The target was a type II toxin-antitoxin system HicB family antitoxin from Ignavibacteriota, possibly just one domain of it.

Target sequence: MEYLIIIEKSKTGYSAYPPDLPGVGVTGKTKKLVLALIKEAIEFHLEDIYSSGKKIPKPKNEAATVTVKIKAA

Starting binder: SPIRRKSRREAAAFLRRYARGIAEQAERDEEVSRDPEARELAERVKRAAADGSEEALRELMRANERLLEIMQEIHPRYERFAGAFRRLRERLEQ

The two are predicted to dock like this:
Amino acid sequence: MEYLIIIEKSKTGYSAYPPDLPGVGVTGKTKKLVLALIKEAIEFHLEDIYSSGKKIPKPKNEAATVTVKIKAA
Amino acid sequence: SPIRRKSRREAAAFLRRYARGIAEQAERDEEVSRDPEARELAERVKRAAADGSEEALRELMRANERLLEIMQEIHPRYERFAGAFRRLRERLEQ
Repeated sequence: MEYLIIIEKSKTGYSAYPPDLPGVGVTGKTKKLVLALIKEAIEFHLEDIYSSGKKIPKPKNEAATVTVKIKAA
Repeated sequence: SPIRRKSRREAAAFLRRYARGIAEQAERDEEVSRDPEARELAERVKRAAADGSEEALRELMRANERLLEIMQEIHPRYERFAGAFRRLRERLEQ
């Protein structure tokens, strides 16, 4: 099962969160670190949902890119 | 397929890494790092994470919880970090 991850880069580092799983997020100094942390965070979160007898949320979000033409101001 | 159950040892190891990341973010965030209590809590979290003992783990959980409260009061965007921490803390306090 694959969940989309949003990675936010800022001047102070990185954060990551899965849009389909509210209340899950991690932060760290490098992209590599946050990718490892968010994977584990999601695994713990899904285990908690399952152990509570609740249905595992299905991944619903997708990412895409579009090409646009931009004229100089 | 069933979710693999992680051990208490795995959960504690992850919580230490997770809380260290929060403490380091608090130190990097200009507005959070102005708060003397937040700076002290971040240092306590890092020290407790490095210790590795059960007593240090309980100290880490107390300090990081308070640190996240301060961070959320300053920037609500930190709310999304609290859920994973709370679930891990509850699991470890069983």

All structures and binding changes described here were predicted by computer, not measured in experiments.

The first variant, p.Ala84Thr, was favored by the calculation and became the template, the design to which later mutations were added. In the binder's fifth helix, Ala84 had made a backbone hydrogen bond with the target's Gly23, whereas Thr84 bonded to the backbone of Gly25. A small hydroxyl-bearing side chain probably suited the exposed backbone of this glycine-rich target loop.

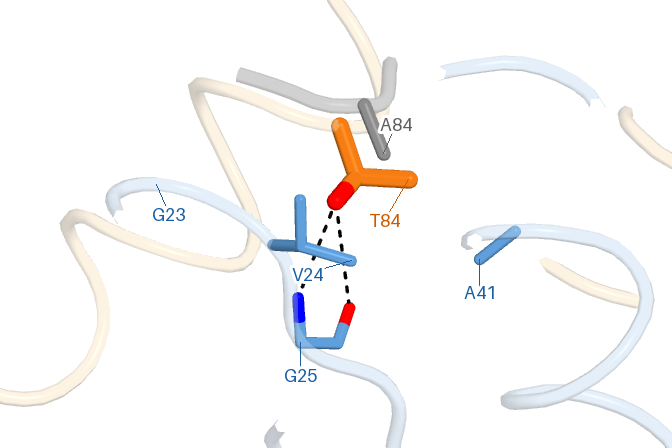
p.Ala84Thr beside target Gly23, Val24 and Gly25, with the old side chain in gray, the new one in orange and target residues in blue. Dashes in these pictures mark polar contacts in a single prediction; the description keeps to bonds found in a majority of the models.

With p.Tyr18Phe, predicted affinity was higher, and the mutation was kept. This residue in the binder's first helix gave up its hydrogen bond to the target's Gly25 backbone but still packed against Val26. The ring apparently mattered more than the hydroxyl, perhaps because Thr84 already served Gly25. The binder's Arg5 and Lys6 also gained salt bridges to target Asp48 and Glu47, respectively.

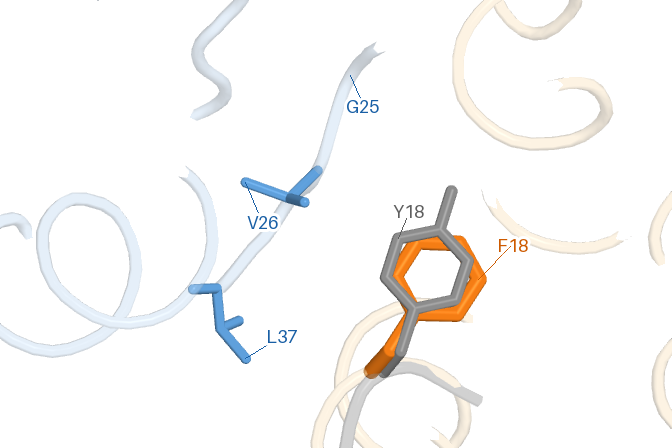
p.Tyr18Phe with target Gly25, Val26 and Leu37.

The pair p.Ala11Trp + p.Arg87Tyr produced a large predicted loss. Trp11, in the first helix, extended alanine's contact with target Phe44 to Glu47 and Asp48. Tyr87, in the fifth, traded arginine's hydrogen bonds to the target's Gly23 backbone and His45 for one to the Ala41 backbone. Two bulky rings may have crowded the area around Phe44.

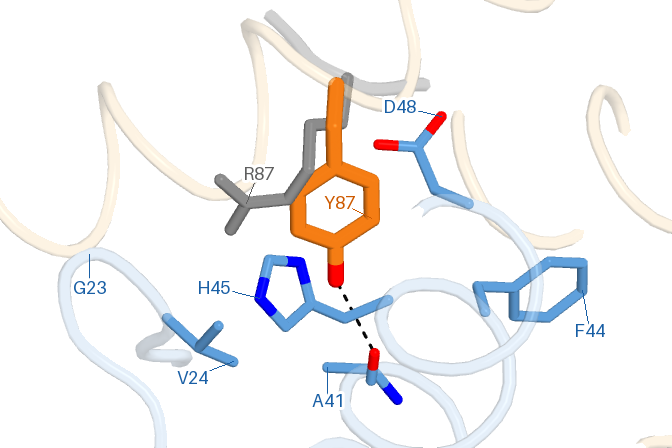
p.Arg87Tyr with target Gly23, Ala41, Phe44 and His45.

The mutation p.Phe14Leu was predicted to diminish binding. From the first helix, Phe14 had covered Leu37, Glu40, Ala41 and Phe44 on the target's helix. Leucine reached only Glu40 and Phe44, suggesting that this patch needed the broader aromatic ring.

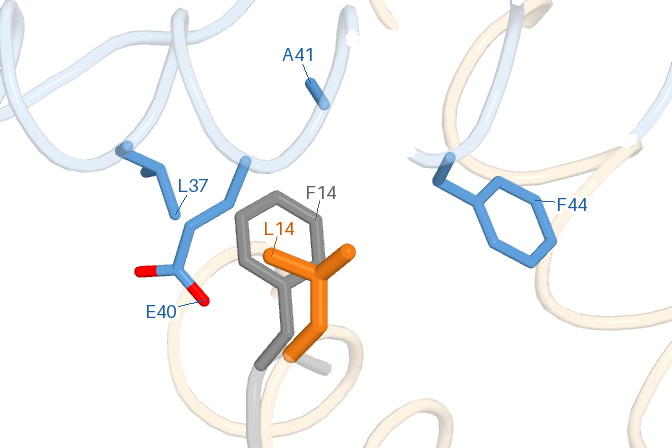
p.Phe14Leu with target Leu37, Glu40, Ala41 and Phe44.

For p.Phe14Leu + p.Asp29Leu, predicted affinity was far lower. Leu14 now packed only against target Glu40. Binder loop residue 29 merely grazed target Thr12 as either aspartate or leucine, so its own contacts did not explain the deeper loss.

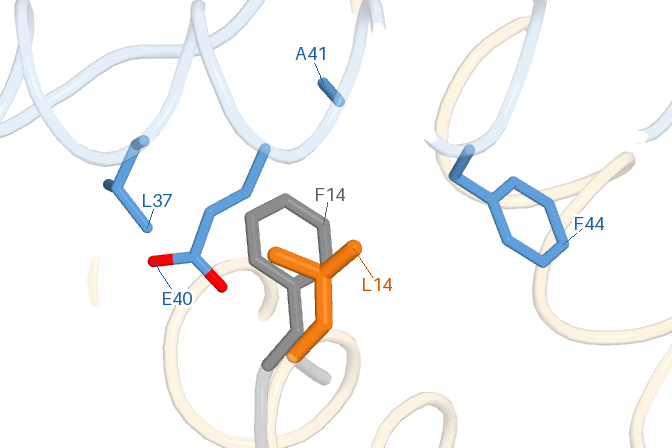
p.Phe14Leu in the double variant, with target Leu37, Glu40, Ala41 and Phe44.

On its own, p.Arg87Tyr was disfavored by the calculation. Tyrosine lay against target Phe44 and Asp48, without arginine's hydrogen bonds to Gly23 and His45. The loss was smaller than when p.Ala11Trp accompanied it, implying that the tryptophan had added to the damage.

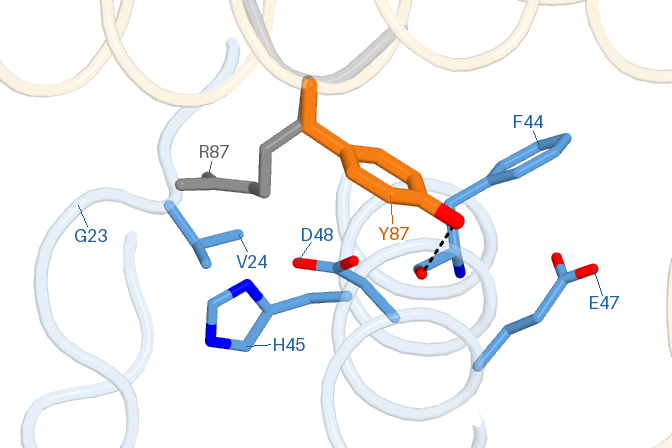
p.Arg87Tyr with target Gly23, Phe44, His45 and Asp48.

The variant p.Thr84Leu was predicted to be damaging. Leucine lost the hydrogen bond to the target's Gly25 backbone and only brushed Gly23 and Ala41. Like the earlier comparison with alanine, this pointed to a preference for a small polar group.

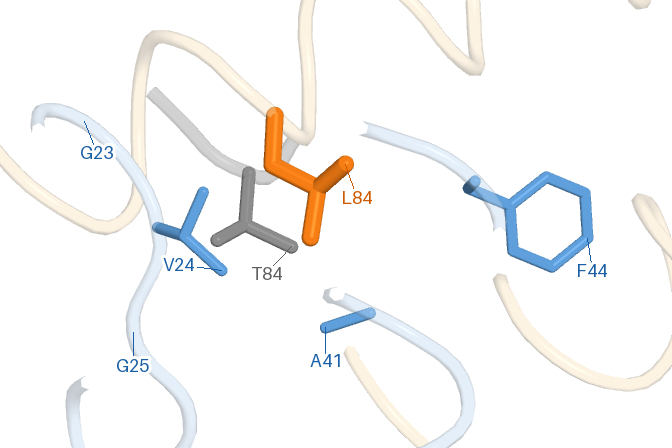
p.Thr84Leu with target Gly23, Gly25 and Ala41.

A predicted loss came with p.Arg5Lys + p.Arg91Asn. In the binder's N-terminal loop, Lys5 rested against target Glu47 instead of pairing with Asp48. In the fifth helix, Arg91 had packed on target Phe44, bonded to its backbone and formed salt bridges with Glu47 and Asp48, while the short, neutral asparagine hardly reached the target. The binder's Glu90 also ended up near Asp48, a likely source of repulsion.

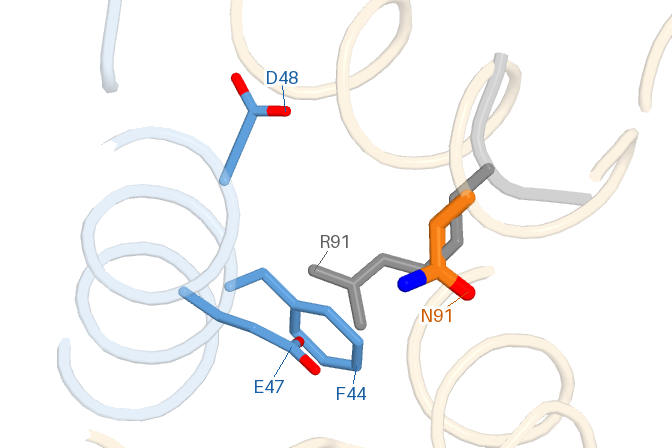
p.Arg91Asn with target Phe44, Glu47 and Asp48.

The calculation disfavored p.Arg87His + p.Arg91Gln. His87 hydrogen-bonded to target His45 and Asp48, and Gln91 to Glu47, but the salt bridges from position 91 were gone and binder Glu90 again approached Asp48. Neutral hydrogen bonds seemed a poor substitute for positive charge at this acidic patch.

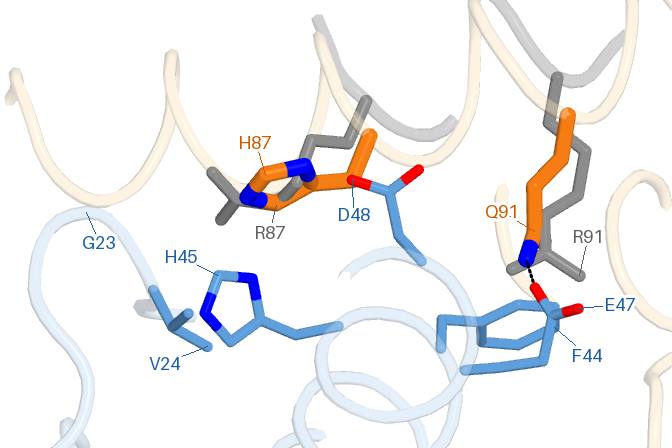
p.Arg87His + p.Arg91Gln with target Phe44, His45, Glu47 and Asp48.

The combination p.Arg28Tyr + p.Arg87Ser was predicted to be tolerated, with no clear gain, so the template stayed. Tyr28, at the end of the first helix, still packed on target Thr12 but lost the hydrogen bond to its backbone. Ser87 bonded to target Asp48 instead of Gly23 and His45. Arg87 was therefore replaceable in this pairing, although one mutation could have offset the other.

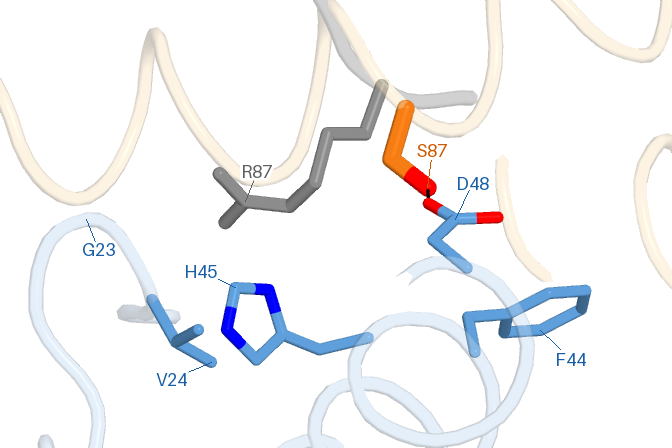
p.Arg87Ser with target Gly23, His45 and Asp48.

Predicted affinity was lower for p.Ala11Leu + p.Arg87Gly. Leu11 packed on target Phe44 just as alanine had, while Gly87 lost arginine's hydrogen bonds and scarcely touched Asp48. Glycine might also have loosened the helix, but neither mutation was tested alone.

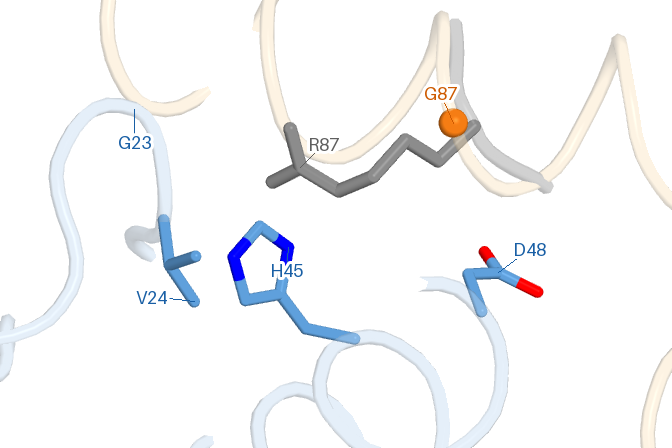
p.Arg87Gly with target Gly23, His45 and Asp48.

With p.Arg5Ser, predicted binding was essentially unchanged, and the mutation was not kept. Serine replaced the salt bridge to target Asp48 with a hydrogen bond to Glu47, and binder Lys6 lost its bridge to Glu47. Those two bridges had also vanished in many disfavored variants, but their loss alone was evidently a weak explanation.

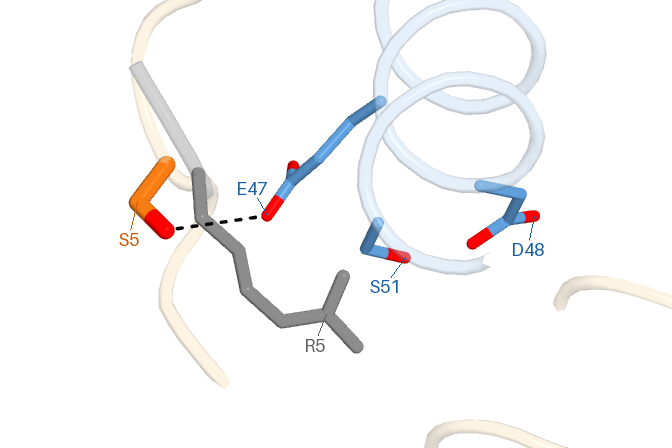
p.Arg5Ser with target Glu47, Asp48 and Ser51.

The variant p.Phe18Tyr + p.Leu88Val was strongly disfavored by the calculation. Tyr18 regained its hydrogen bond to the target's Gly25 backbone, undoing an earlier favored mutation. Val88, in the fifth helix, still touched target Phe44, but valine is shorter than leucine and less suited to helices, which may have compounded the loss.

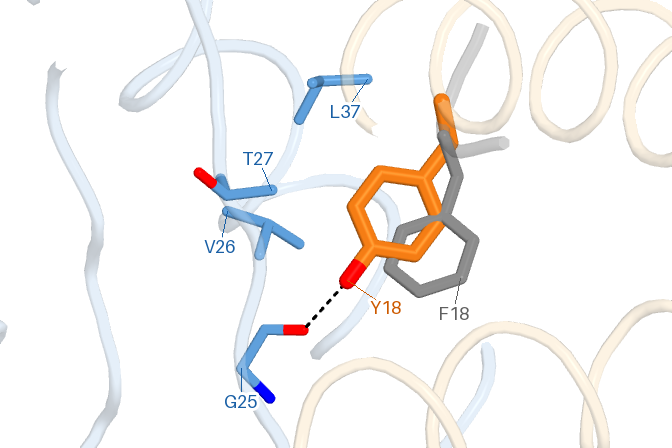
p.Phe18Tyr with target Gly25, Val26 and Thr27.

The pair p.Lys6Arg + p.Gly21Ala was predicted to boost binding and became the new template. Arg6 preserved lysine's salt bridges to target Glu43 and Glu47 and its packing on Phe44. Ala21 sat lightly against target Thr27 and Leu37, where glycine had only grazed Thr27. Arginine's broader charged group or alanine's stabilization of the first helix could have been responsible.

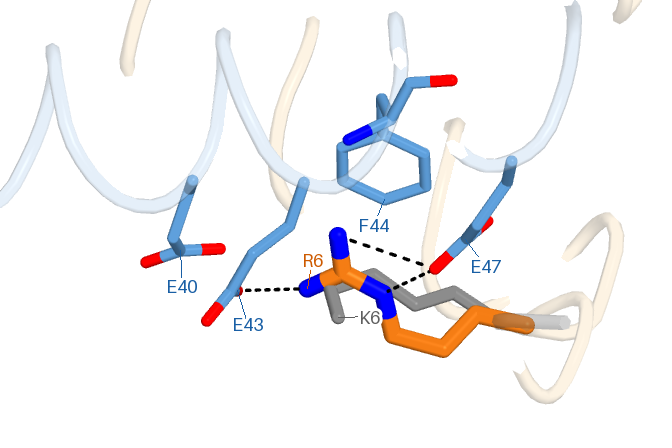
p.Lys6Arg with target Glu43, Phe44 and Glu47.

For p.Ile22Val + p.Phe81Leu, the result was a predicted gain, and both were retained. Position 22, in the first helix, remained in only faint contact with target Thr27. Leu81, in the fifth, held on to the target strand at Val26 and Thr27 but gave up phenylalanine's contacts with Ser15 and Gly25. Smaller side chains may have let the helices settle better, though the contacts did not show why.

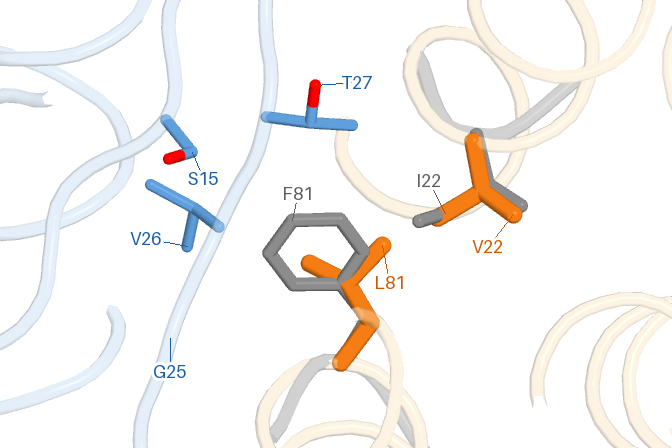
p.Ile22Val + p.Phe81Leu with target Ser15, Gly25, Val26 and Thr27.

The combination p.Phe18Tyr + p.Arg91Leu was predicted to be severely damaging. Tyr18 packed on target Val26, this time without a hydrogen bond, and Leu91 kept contact with Phe44 but lost the salt bridges to Glu47 and Asp48. An unpaired hydroxyl and the missing charge could both have contributed.

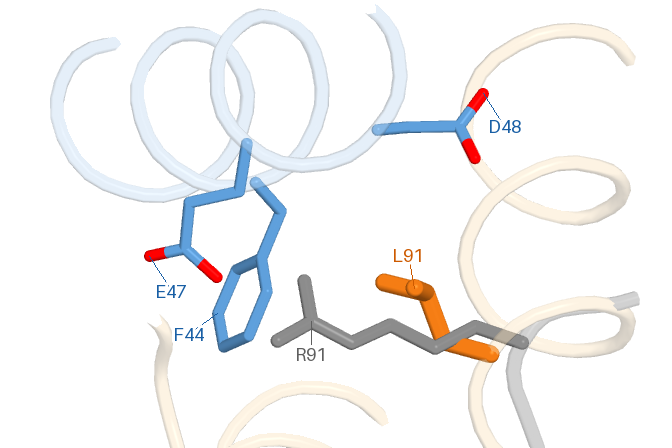
p.Arg91Leu with target Phe44, Glu47 and Asp48.

The best design carried p.Lys6Arg + p.Tyr18Phe + p.Gly21Ala + p.Ile22Val + p.Phe81Leu + p.Ala84Thr. Its predicted affinity was far higher than the starting binder's, and its interface was modelled with confidence.

Final binder: SPIRRRSRREAAAFLRRFARAVAEQAERDEEVSRDPEARELAERVKRAAADGSEEALRELMRANERLLEIMQEIHPRYERLAGTFRRLRERLEQ

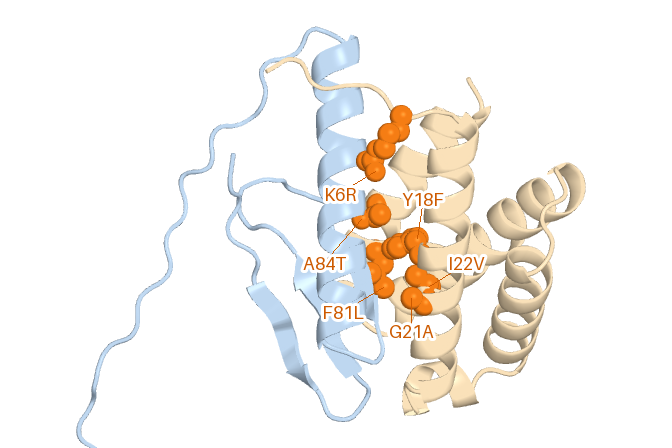
The final complex, with the target in pale blue, the binder in pale orange and side chains that differ from the start as orange spheres.

Overall, the predictions favored a hydrophobic center, with binder Phe14 spanning the target helix from Leu37 to Phe44, Ala11 and Leu88 against Phe44, and Phe18 and Leu81 on the strand at Val26. The target's glycine-rich loop was best served by the small, polar Thr84, with Arg87 bonding nearby. Its acidic Glu43, Glu47 and Asp48 suited long, positive side chains at binder positions 6 and 91, while position 5 also accepted serine. The calculations argued against leucine at 14 or 84 and tyrosine at 18 or 87. Enlarging residue 11, shortening 88 and removing the charge at 91 also looked unfavorable, although these were tested only alongside other mutations.